# Fitting an antibody to an acidic patch and a mixed helical face

How can one antibody satisfy two opposite kinds of surface? This site on a polymerase beta nucleotidyltransferase domain-containing protein sets a cluster of negatively charged aspartates beside a helix rich in aromatic and positively charged side chains. Covering either kind of charge displaces water, and something has to repay that cost.

The target sequence: MKDDLRREIESALREENFTLVKIILFGSRARGNHTSESDWDILIVVKEQLSPVKKRDIWLKIYRALHRKFPGNSFDIIIKSEQEFESEKSVVNTISSEAMKEGILL

The starting antibody Fv: VH: EVQLVESGGDLVKPGGSLKLSCAASGFTFIDYYMSWVRQTPDKRLEWVATIYKGRNVGYYPDTVKGRFTISRDNAKNTLYLQMSSLKSEDTAMYYCTRITYPKNPYSPQESYWGQGTSVTVSS VL: NIMMTQSPSSLAVSAGEKVTMNCKSSQSLPDLGPGKKPLAWYQQKPGQSPKLLIYWVSSRYSGVPDRFTGSGSGTDFTLTISSVQTEDLAVYYCHQRDFNFTVTFGGGTKLEIK

Backbone model:
Amino acid sequence: MKDDLRREIESALREENFTLVKIILFGSRARGNHTSESDWDILIVVKEQLSPVKKRDIWLKIYRALHRKFPGNSFDIIIKSEQEFESEKSVVNTISSEAMKEGILL
Amino acid sequence: EVQLVESGGDLVKPGGSLKLSCAASGFTFIDYYMSWVRQTPDKRLEWVATIYKGRNVGYYPDTVKGRFTISRDNAKNTLYLQMSSLKSEDTAMYYCTRITYPKNPYSPQESYWGQGTSVTVSS
Amino acid sequence: NIMMTQSPSSLAVSAGEKVTMNCKSSQSLPDLGPGKKPLAWYQQKPGQSPKLLIYWVSSRYSGVPDRFTGSGSGTDFTLTISSVQTEDLAVYYCHQRDFNFTVTFGGGTKLEIK
């Protein structure tokens, strides 16, 4: 499943001319205390800076692709530019810092 | 059986501070996003803040960003809203909410609201 | 930000009459799945908290009577009450949410029963 998630996300990003830097699984599935009904908490880091419109468009494309490919699963998808991620990963109470603490690279 | 009970609403002067609490029960609190929504005297509903599930990561509209801080104590099943630099336009009924949306478009949506706690900002 | 505009702001009808109220978004709402736009309707009776009536444009929340019907597409959405009951006295709000947790409510439609 994890390798399939990466492939779907990378494909959607490539179609929109975005460069994937990394995908971090975090939350209960990364901690190992999840159930089969738990969300997939996914942070996607891309090279390019993102306008709010572009971020929404690619989020929607990924969201639809994942639900089409993996029906019966719940996905919580967060997209950040590399610049956002690097600036936030050392800052307390950011998604990037939480993903760094507990996350698993996909 | 989901219950959300707000407290801490009060009369405060402009520029003052106030901390609201929401006691949650009947669900696994740590697994859920939680929000504050306020209703102004003219009955308009306004989103105030959302907190990420399990973590103290908050999201805010520009109207309150920098003045309000949402937080959670997962051990006590309690949501908080710290308000500072209060203005007269912050006068409202403040609702604690658990609005489920949209991790899975094929699952039923849920919506739970507390009774609200009243905040009045007046000189 | 997406703005939600409701009309009319208020109306009064007799019990048994049909009511239609409208909600317009400033931008087309995205389909999160087939026919699954993030548009909802809330009912707030006097002295109560808002309660969910309709989600995904047209899906009734658990326990909502089938006299309540949601519809719409693009930017234009409607809530219809086929035969108004006295207990339907309330303010009705449309609501949308975005992927980035931004939430917007319409200004509300007040329904009174003559």

However plausible they look, the structures and binding effects here are computed, not measured. Numbering is sequential along each chain, and residues marked heavy or light belong to the antibody. Each step is compared with the working design, the best one so far.

## The helical face and the aspartate cluster

What does reversing a charge in CDR-L1, with light p.Asp31Arg, do? Computed binding goes down sharply. The backbone of light Asp31 hydrogen-bonds to target Arg64, and the variant cannot be placed reliably on the target. An added positive charge may be unwelcome beside such a basic helix, and the aspartate stays.

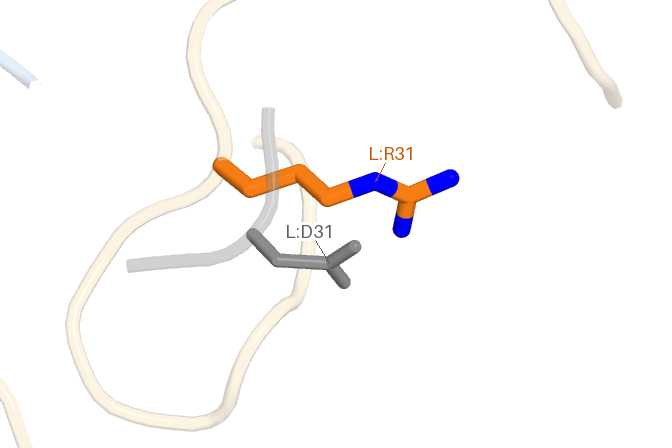
Light p.Asp31Arg is shown with the old side chain gray and the new one orange; target residues, blue in other close-ups, are too distant to appear. The close-ups each come from a single predicted structure, whose polar contacts are dashed; the text follows the consensus of the predictions, so the two can differ.

Now take CDR-H2: how does heavy p.Tyr52His + p.Lys53Tyr fare? The pair is predicted to impair binding severely and is dropped. Heavy Tyr52 rests against target Phe26 and Ile95 and hydrogen-bonds to Asp41, while heavy Lys53 forms salt bridges with target Asp39, Asp41 and Asp76. No trustworthy complex emerges once both are replaced, and this step alone cannot divide the blame.

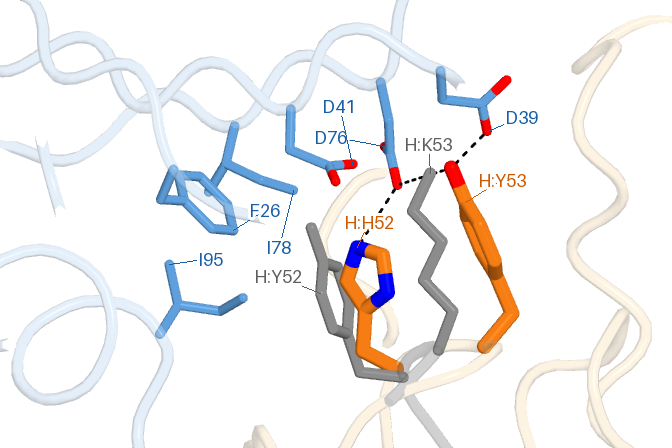
Heavy p.Tyr52His + p.Lys53Tyr appears with target Phe26, Asp39, Asp41, Asp76 and Ile95.

What about heavy p.Lys53Leu + light p.Leu32Pro? Computed binding again falls steeply, leaving the binding geometry uncertain. Leucine cannot supply the lysine's salt bridges, and proline restricts the backbone where light Leu32 lies against target Trp59 and Tyr63. Either could be responsible, and neither is kept.

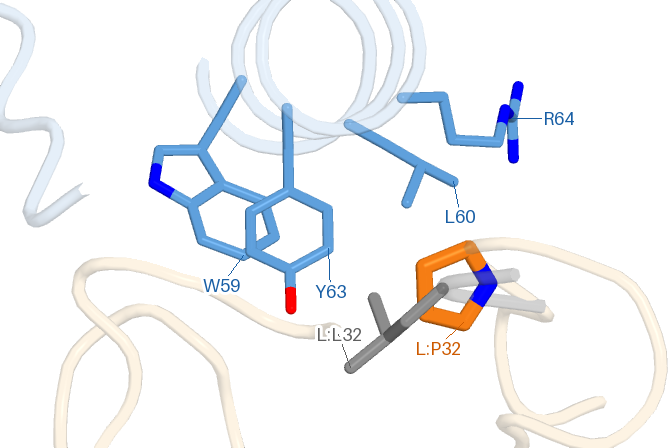
Light p.Leu32Pro is laid onto the earlier pose, beside target Trp59, Leu60, Tyr63 and Arg64.

Does exchanging one isomer for another, light p.Leu32Ile, matter? Yes, it is predicted to impair binding. Isoleucine still meets target Tyr63 but loses Trp59. Branching nearer the backbone probably makes it less able to span both rings, so leucine remains.

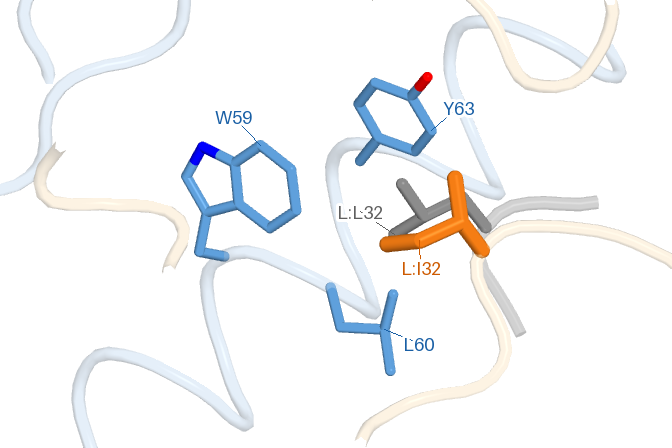
Light p.Leu32Ile is drawn with target Trp59, Leu60 and Tyr63.

And light p.Phe99Val, in CDR-L3? Computed binding goes down, and phenylalanine is retained. Its ring lies along target Lys55, Arg56 and Trp59, whereas valine trades Lys55 for Leu60. Light Leu32 also loses target Trp59, and heavy Pro102 loses its backbone hydrogen bond to target Tyr63. A broad ring plausibly suits the tryptophan and long basic side chains better.

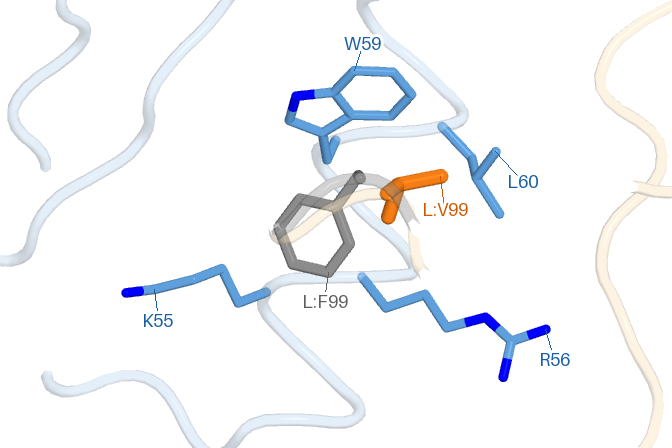
Light p.Phe99Val is seen against target Lys55, Arg56, Trp59 and Leu60.

## The heavy-chain loops

What follows from adding a charge with heavy p.Tyr59Arg? Computed binding is essentially unchanged. The tyrosine only grazes target Ile78 and Ile95, and arginine finds no lasting partner, which suggests a peripheral position. Heavy Tyr52 loses its hydrogen bond to target Asp41 at no evident cost. The working design stands.

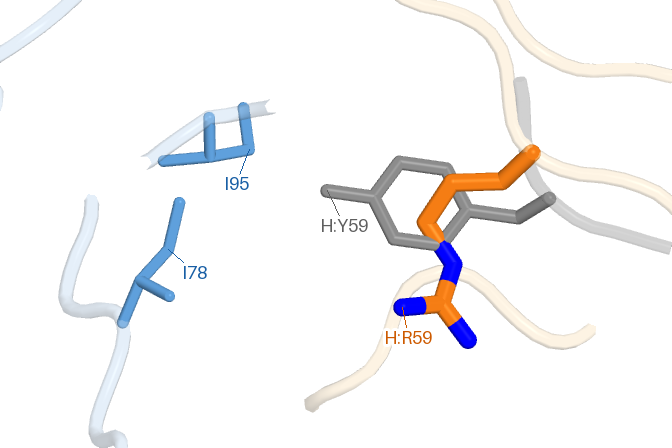
Heavy p.Tyr59Arg is shown near target Ile78 and Ile95.

How does heavy p.Lys53Tyr behave on its own? It is predicted to impair binding greatly and is discarded. Without the lysine's bridges to target Asp39, Asp41 and Asp76, the antibody has no dependable placement. A neutral ring presumably cannot offset that concentrated negative charge, and this substitution would suffice to explain the earlier result for the pair containing it.

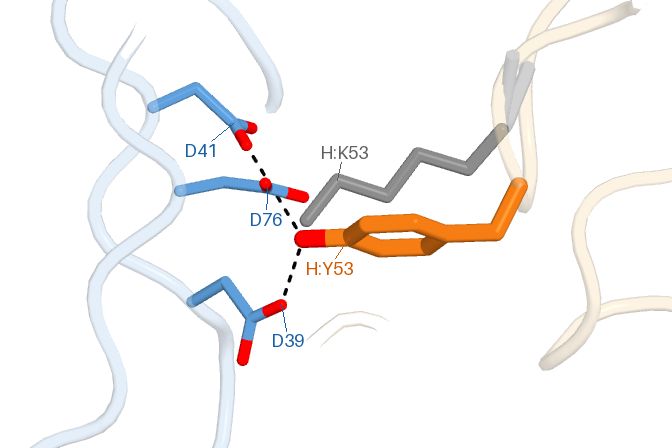
Heavy p.Lys53Tyr is drawn among target Asp39, Asp41 and Asp76.

What if a small hydrophobic residue turns polar, as in heavy p.Val57Gln? Computed binding holds level, so valine stays. It touches target Asn93, Thr94 and Ile95; glutamine gives up Asn93 but hydrogen-bonds to the Ile95 backbone. New hydrogen bonds also link the heavy Lys103 backbone to target Tyr63, and heavy Asn104 to the backbone of target Pro71 and Asn73. Perhaps these merely replace bonds to water.

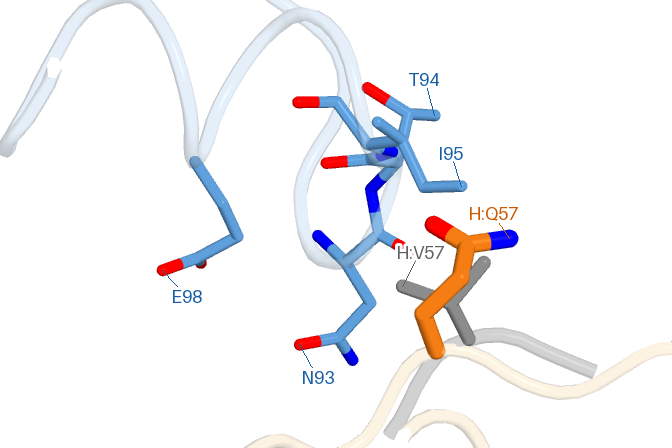
Heavy p.Val57Gln appears beside target Asn93, Thr94, Ile95 and Glu98.

How does CDR-H3 respond to a large ring, heavy p.Asn104Trp? Predicted binding hardly moves, and the substitution is not adopted. Asparagine's contact with target Ser74 gives way to a backbone hydrogen bond to target Tyr63. Heavy Lys103 gains a hydrogen bond to target Ser74 and a salt bridge to Asp76, but the backbone bonds from heavy Pro102 and Lys103 to target Tyr63 and His67 disappear. Gains and losses seem to cancel.

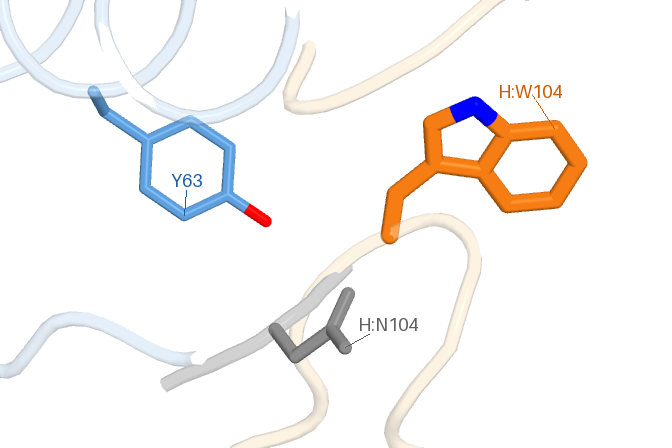
Heavy p.Asn104Trp is shown with target Tyr63, the old binder laid onto the new pose.

Does an aliphatic side chain, heavy p.Tyr59Leu, differ from arginine there? Computed binding again stays about the same. The glancing contacts with target Ile78 and Ile95 fade, as does the bond between heavy Tyr52 and target Asp41. The position appears tolerant, and the working design keeps its tyrosine.

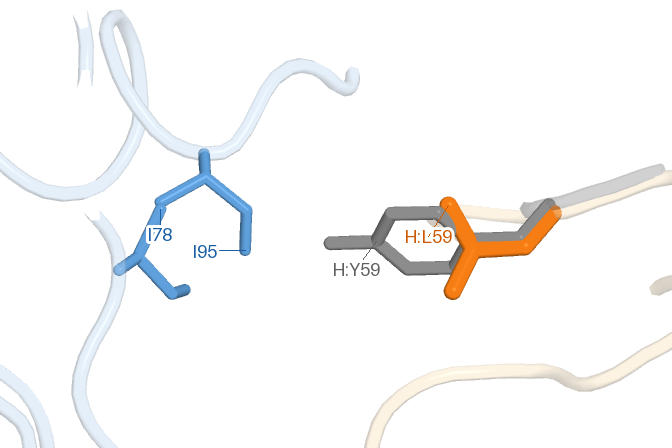
Heavy p.Tyr59Leu is pictured with target Ile78 and Ile95.

What happens with heavy p.Lys53His? Computed binding goes far down, and no convincing bound arrangement is found. Histidine is shorter than lysine and mostly uncharged at neutral pH, so it probably cannot bridge the target's aspartates. Like tyrosine and leucine, it lacks a dependable positive charge, and lysine stays.

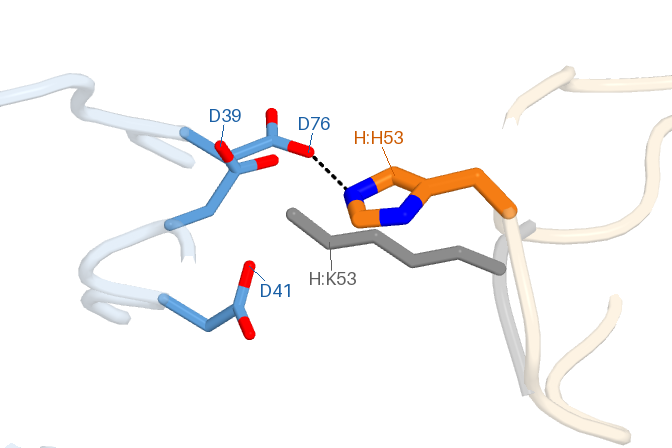
Heavy p.Lys53His is seen with target Asp39, Asp41 and Asp76.

And shortening a side chain with heavy p.Asn104Ser? Computed binding goes up, and serine enters the working design. Asparagine sits against target Ser74, whereas serine only brushes target Tyr63 and His67. The contacts do not explain the gain, and simple crowding is doubtful because tryptophan is tolerated here.

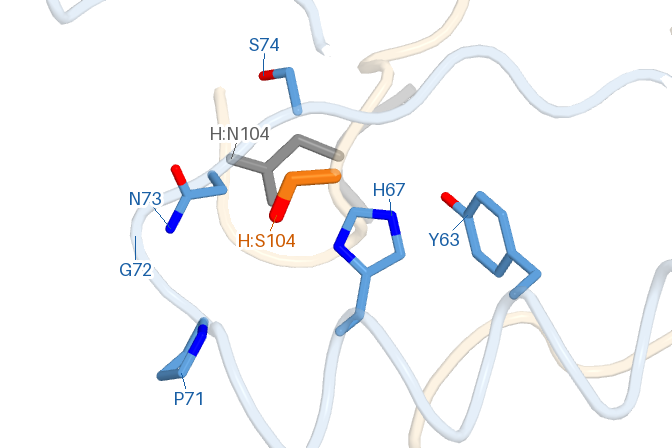
Heavy p.Asn104Ser appears with target Tyr63, His67 and Pro71 through Ser74.

What comes of removing a CDR-H2 charge with heavy p.Arg55Ile? It is predicted to improve binding and is carried forward. Arginine forms salt bridges with target Glu98 and Glu102 but also lies close to target Arg31. Isoleucine keeps only the packing against Glu98. Relief from like-charge repulsion may outweigh the lost bridges, so a salt bridge is best judged together with its neighbours.

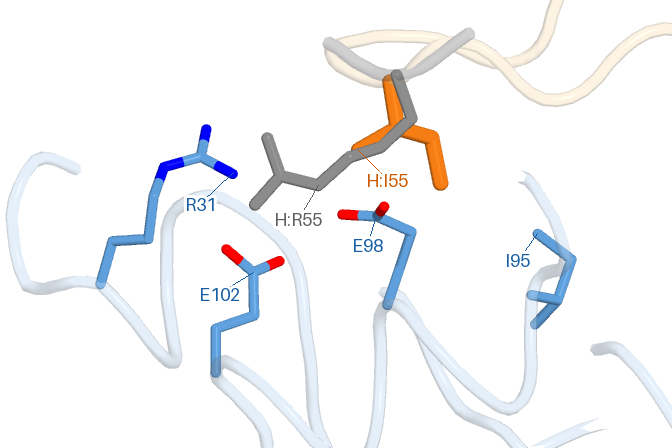
Heavy p.Arg55Ile is drawn with target Arg31, Ile95, Glu98 and Glu102.

## The heavy and light contact patches together

Where does heavy p.Ile55Arg + light p.Leu32Phe lead? Computed binding goes down, and the pair is set aside. Arginine recovers its salt bridges and its closeness to target Arg31. Phenylalanine adds target Leu60 to the contacts with Trp59 and Tyr63, and light Pro30 reaches target Arg56. Undoing the previous gain could account for the decline, so the ring's own effect is unresolved.

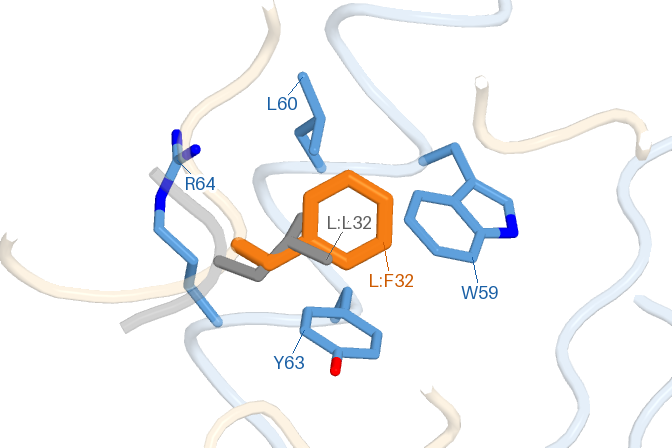
Light p.Leu32Phe is shown against target Trp59, Leu60, Tyr63 and Arg64.

What about replacing two rings, with heavy p.Tyr33Gln + light p.Phe99Leu? Together they are predicted to impair binding, so both rings remain. Heavy Tyr33 leans on target Asp76 and hydrogen-bonds to it, while glutamine makes no stable contact. Leucine, like valine before it, exchanges target Lys55 for Leu60, and light Leu32 again loses target Trp59. The salt bridge from light Asp98 to target Arg56 also goes. Both substitutions may contribute.

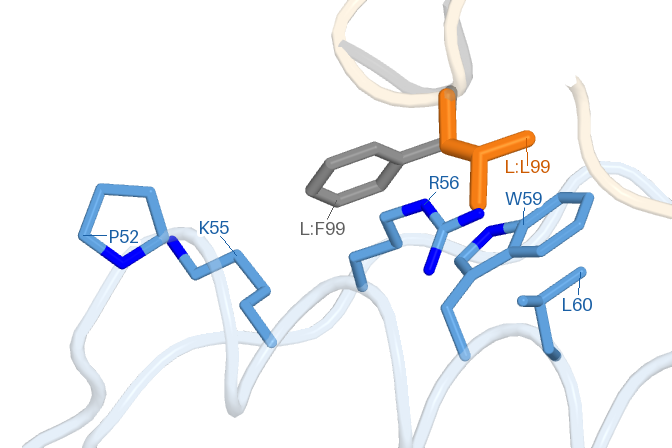
Light p.Phe99Leu appears beside target Lys55, Arg56, Trp59 and Leu60.

How does heavy p.Tyr52Arg + light p.Leu32Tyr fare? Computed binding goes up, and both join the working design. Arginine preserves contact with target Phe26 and Ile95, though not Ile78, and replaces a hydrogen bond to target Asp41 with salt bridges to Asp41 and Asp76. Light Tyr32 covers target Leu60 as well as Trp59 and Tyr63. Nearby, heavy Ile55 gains target Ile95 and heavy Val57 loses target Asn93. Both substitutions look chemically apt, but neither can be credited alone.

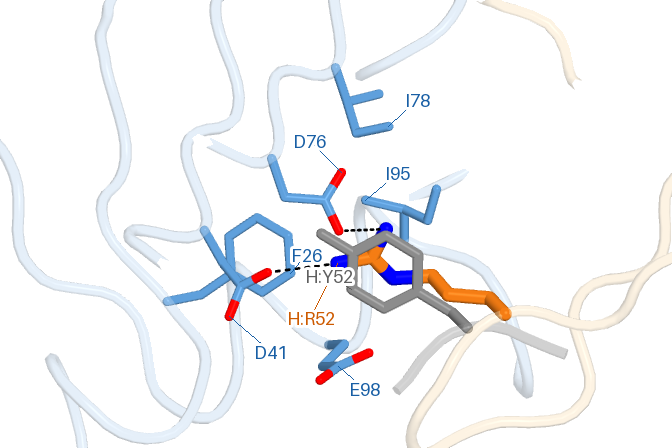
Heavy p.Tyr52Arg is drawn with target Phe26, Asp41, Asp76, Ile78 and Ile95.

## The whole interface

The best design overall carries heavy p.Tyr52Arg + p.Arg55Ile + p.Asn104Ser and light p.Leu32Tyr. Its computed binding is far above that of the start, and its interface is modelled with confidence.

Its sequence: VH: EVQLVESGGDLVKPGGSLKLSCAASGFTFIDYYMSWVRQTPDKRLEWVATIRKGINVGYYPDTVKGRFTISRDNAKNTLYLQMSSLKSEDTAMYYCTRITYPKSPYSPQESYWGQGTSVTVSS VL: NIMMTQSPSSLAVSAGEKVTMNCKSSQSLPDYGPGKKPLAWYQQKPGQSPKLLIYWVSSRYSGVPDRFTGSGSGTDFTLTISSVQTEDLAVYYCHQRDFNFTVTFGGGTKLEIK

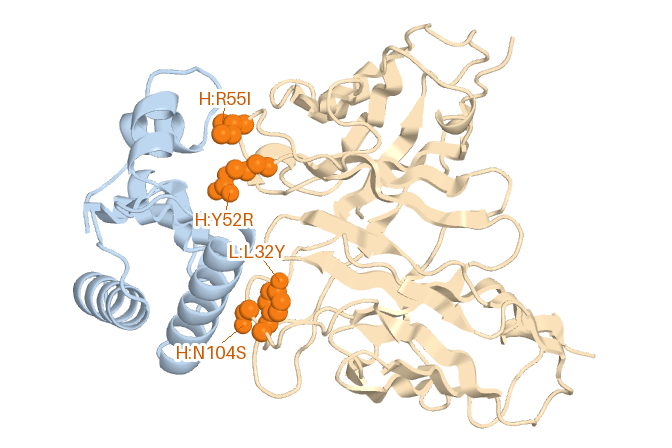
The final complex shows the target in pale blue and the antibody in pale orange, with side chains that differ from the start as orange spheres.

So what does this target want? At its aspartate cluster, the predictions favor heavy Lys53 above all, with heavy Tyr33 bonding to target Asp76. Along its helix, they favor an aromatic ring at light 99 and a side chain at light 32 that spans target Trp59 and Tyr63. Heavy Arg52 and light Tyr32 are supported as a pair. At the edges, uncharged isoleucine is preferred at heavy 55 and serine at heavy 104, while heavy 57 and 59 tolerate the alternatives tried.

The predictions argue against removing the charge at heavy 53, shrinking light 99, and placing isoleucine at light 32 or arginine at light 31 or heavy 55. Positive charge is favored where it meets the clustered aspartates, and is best kept away from the target's own arginines.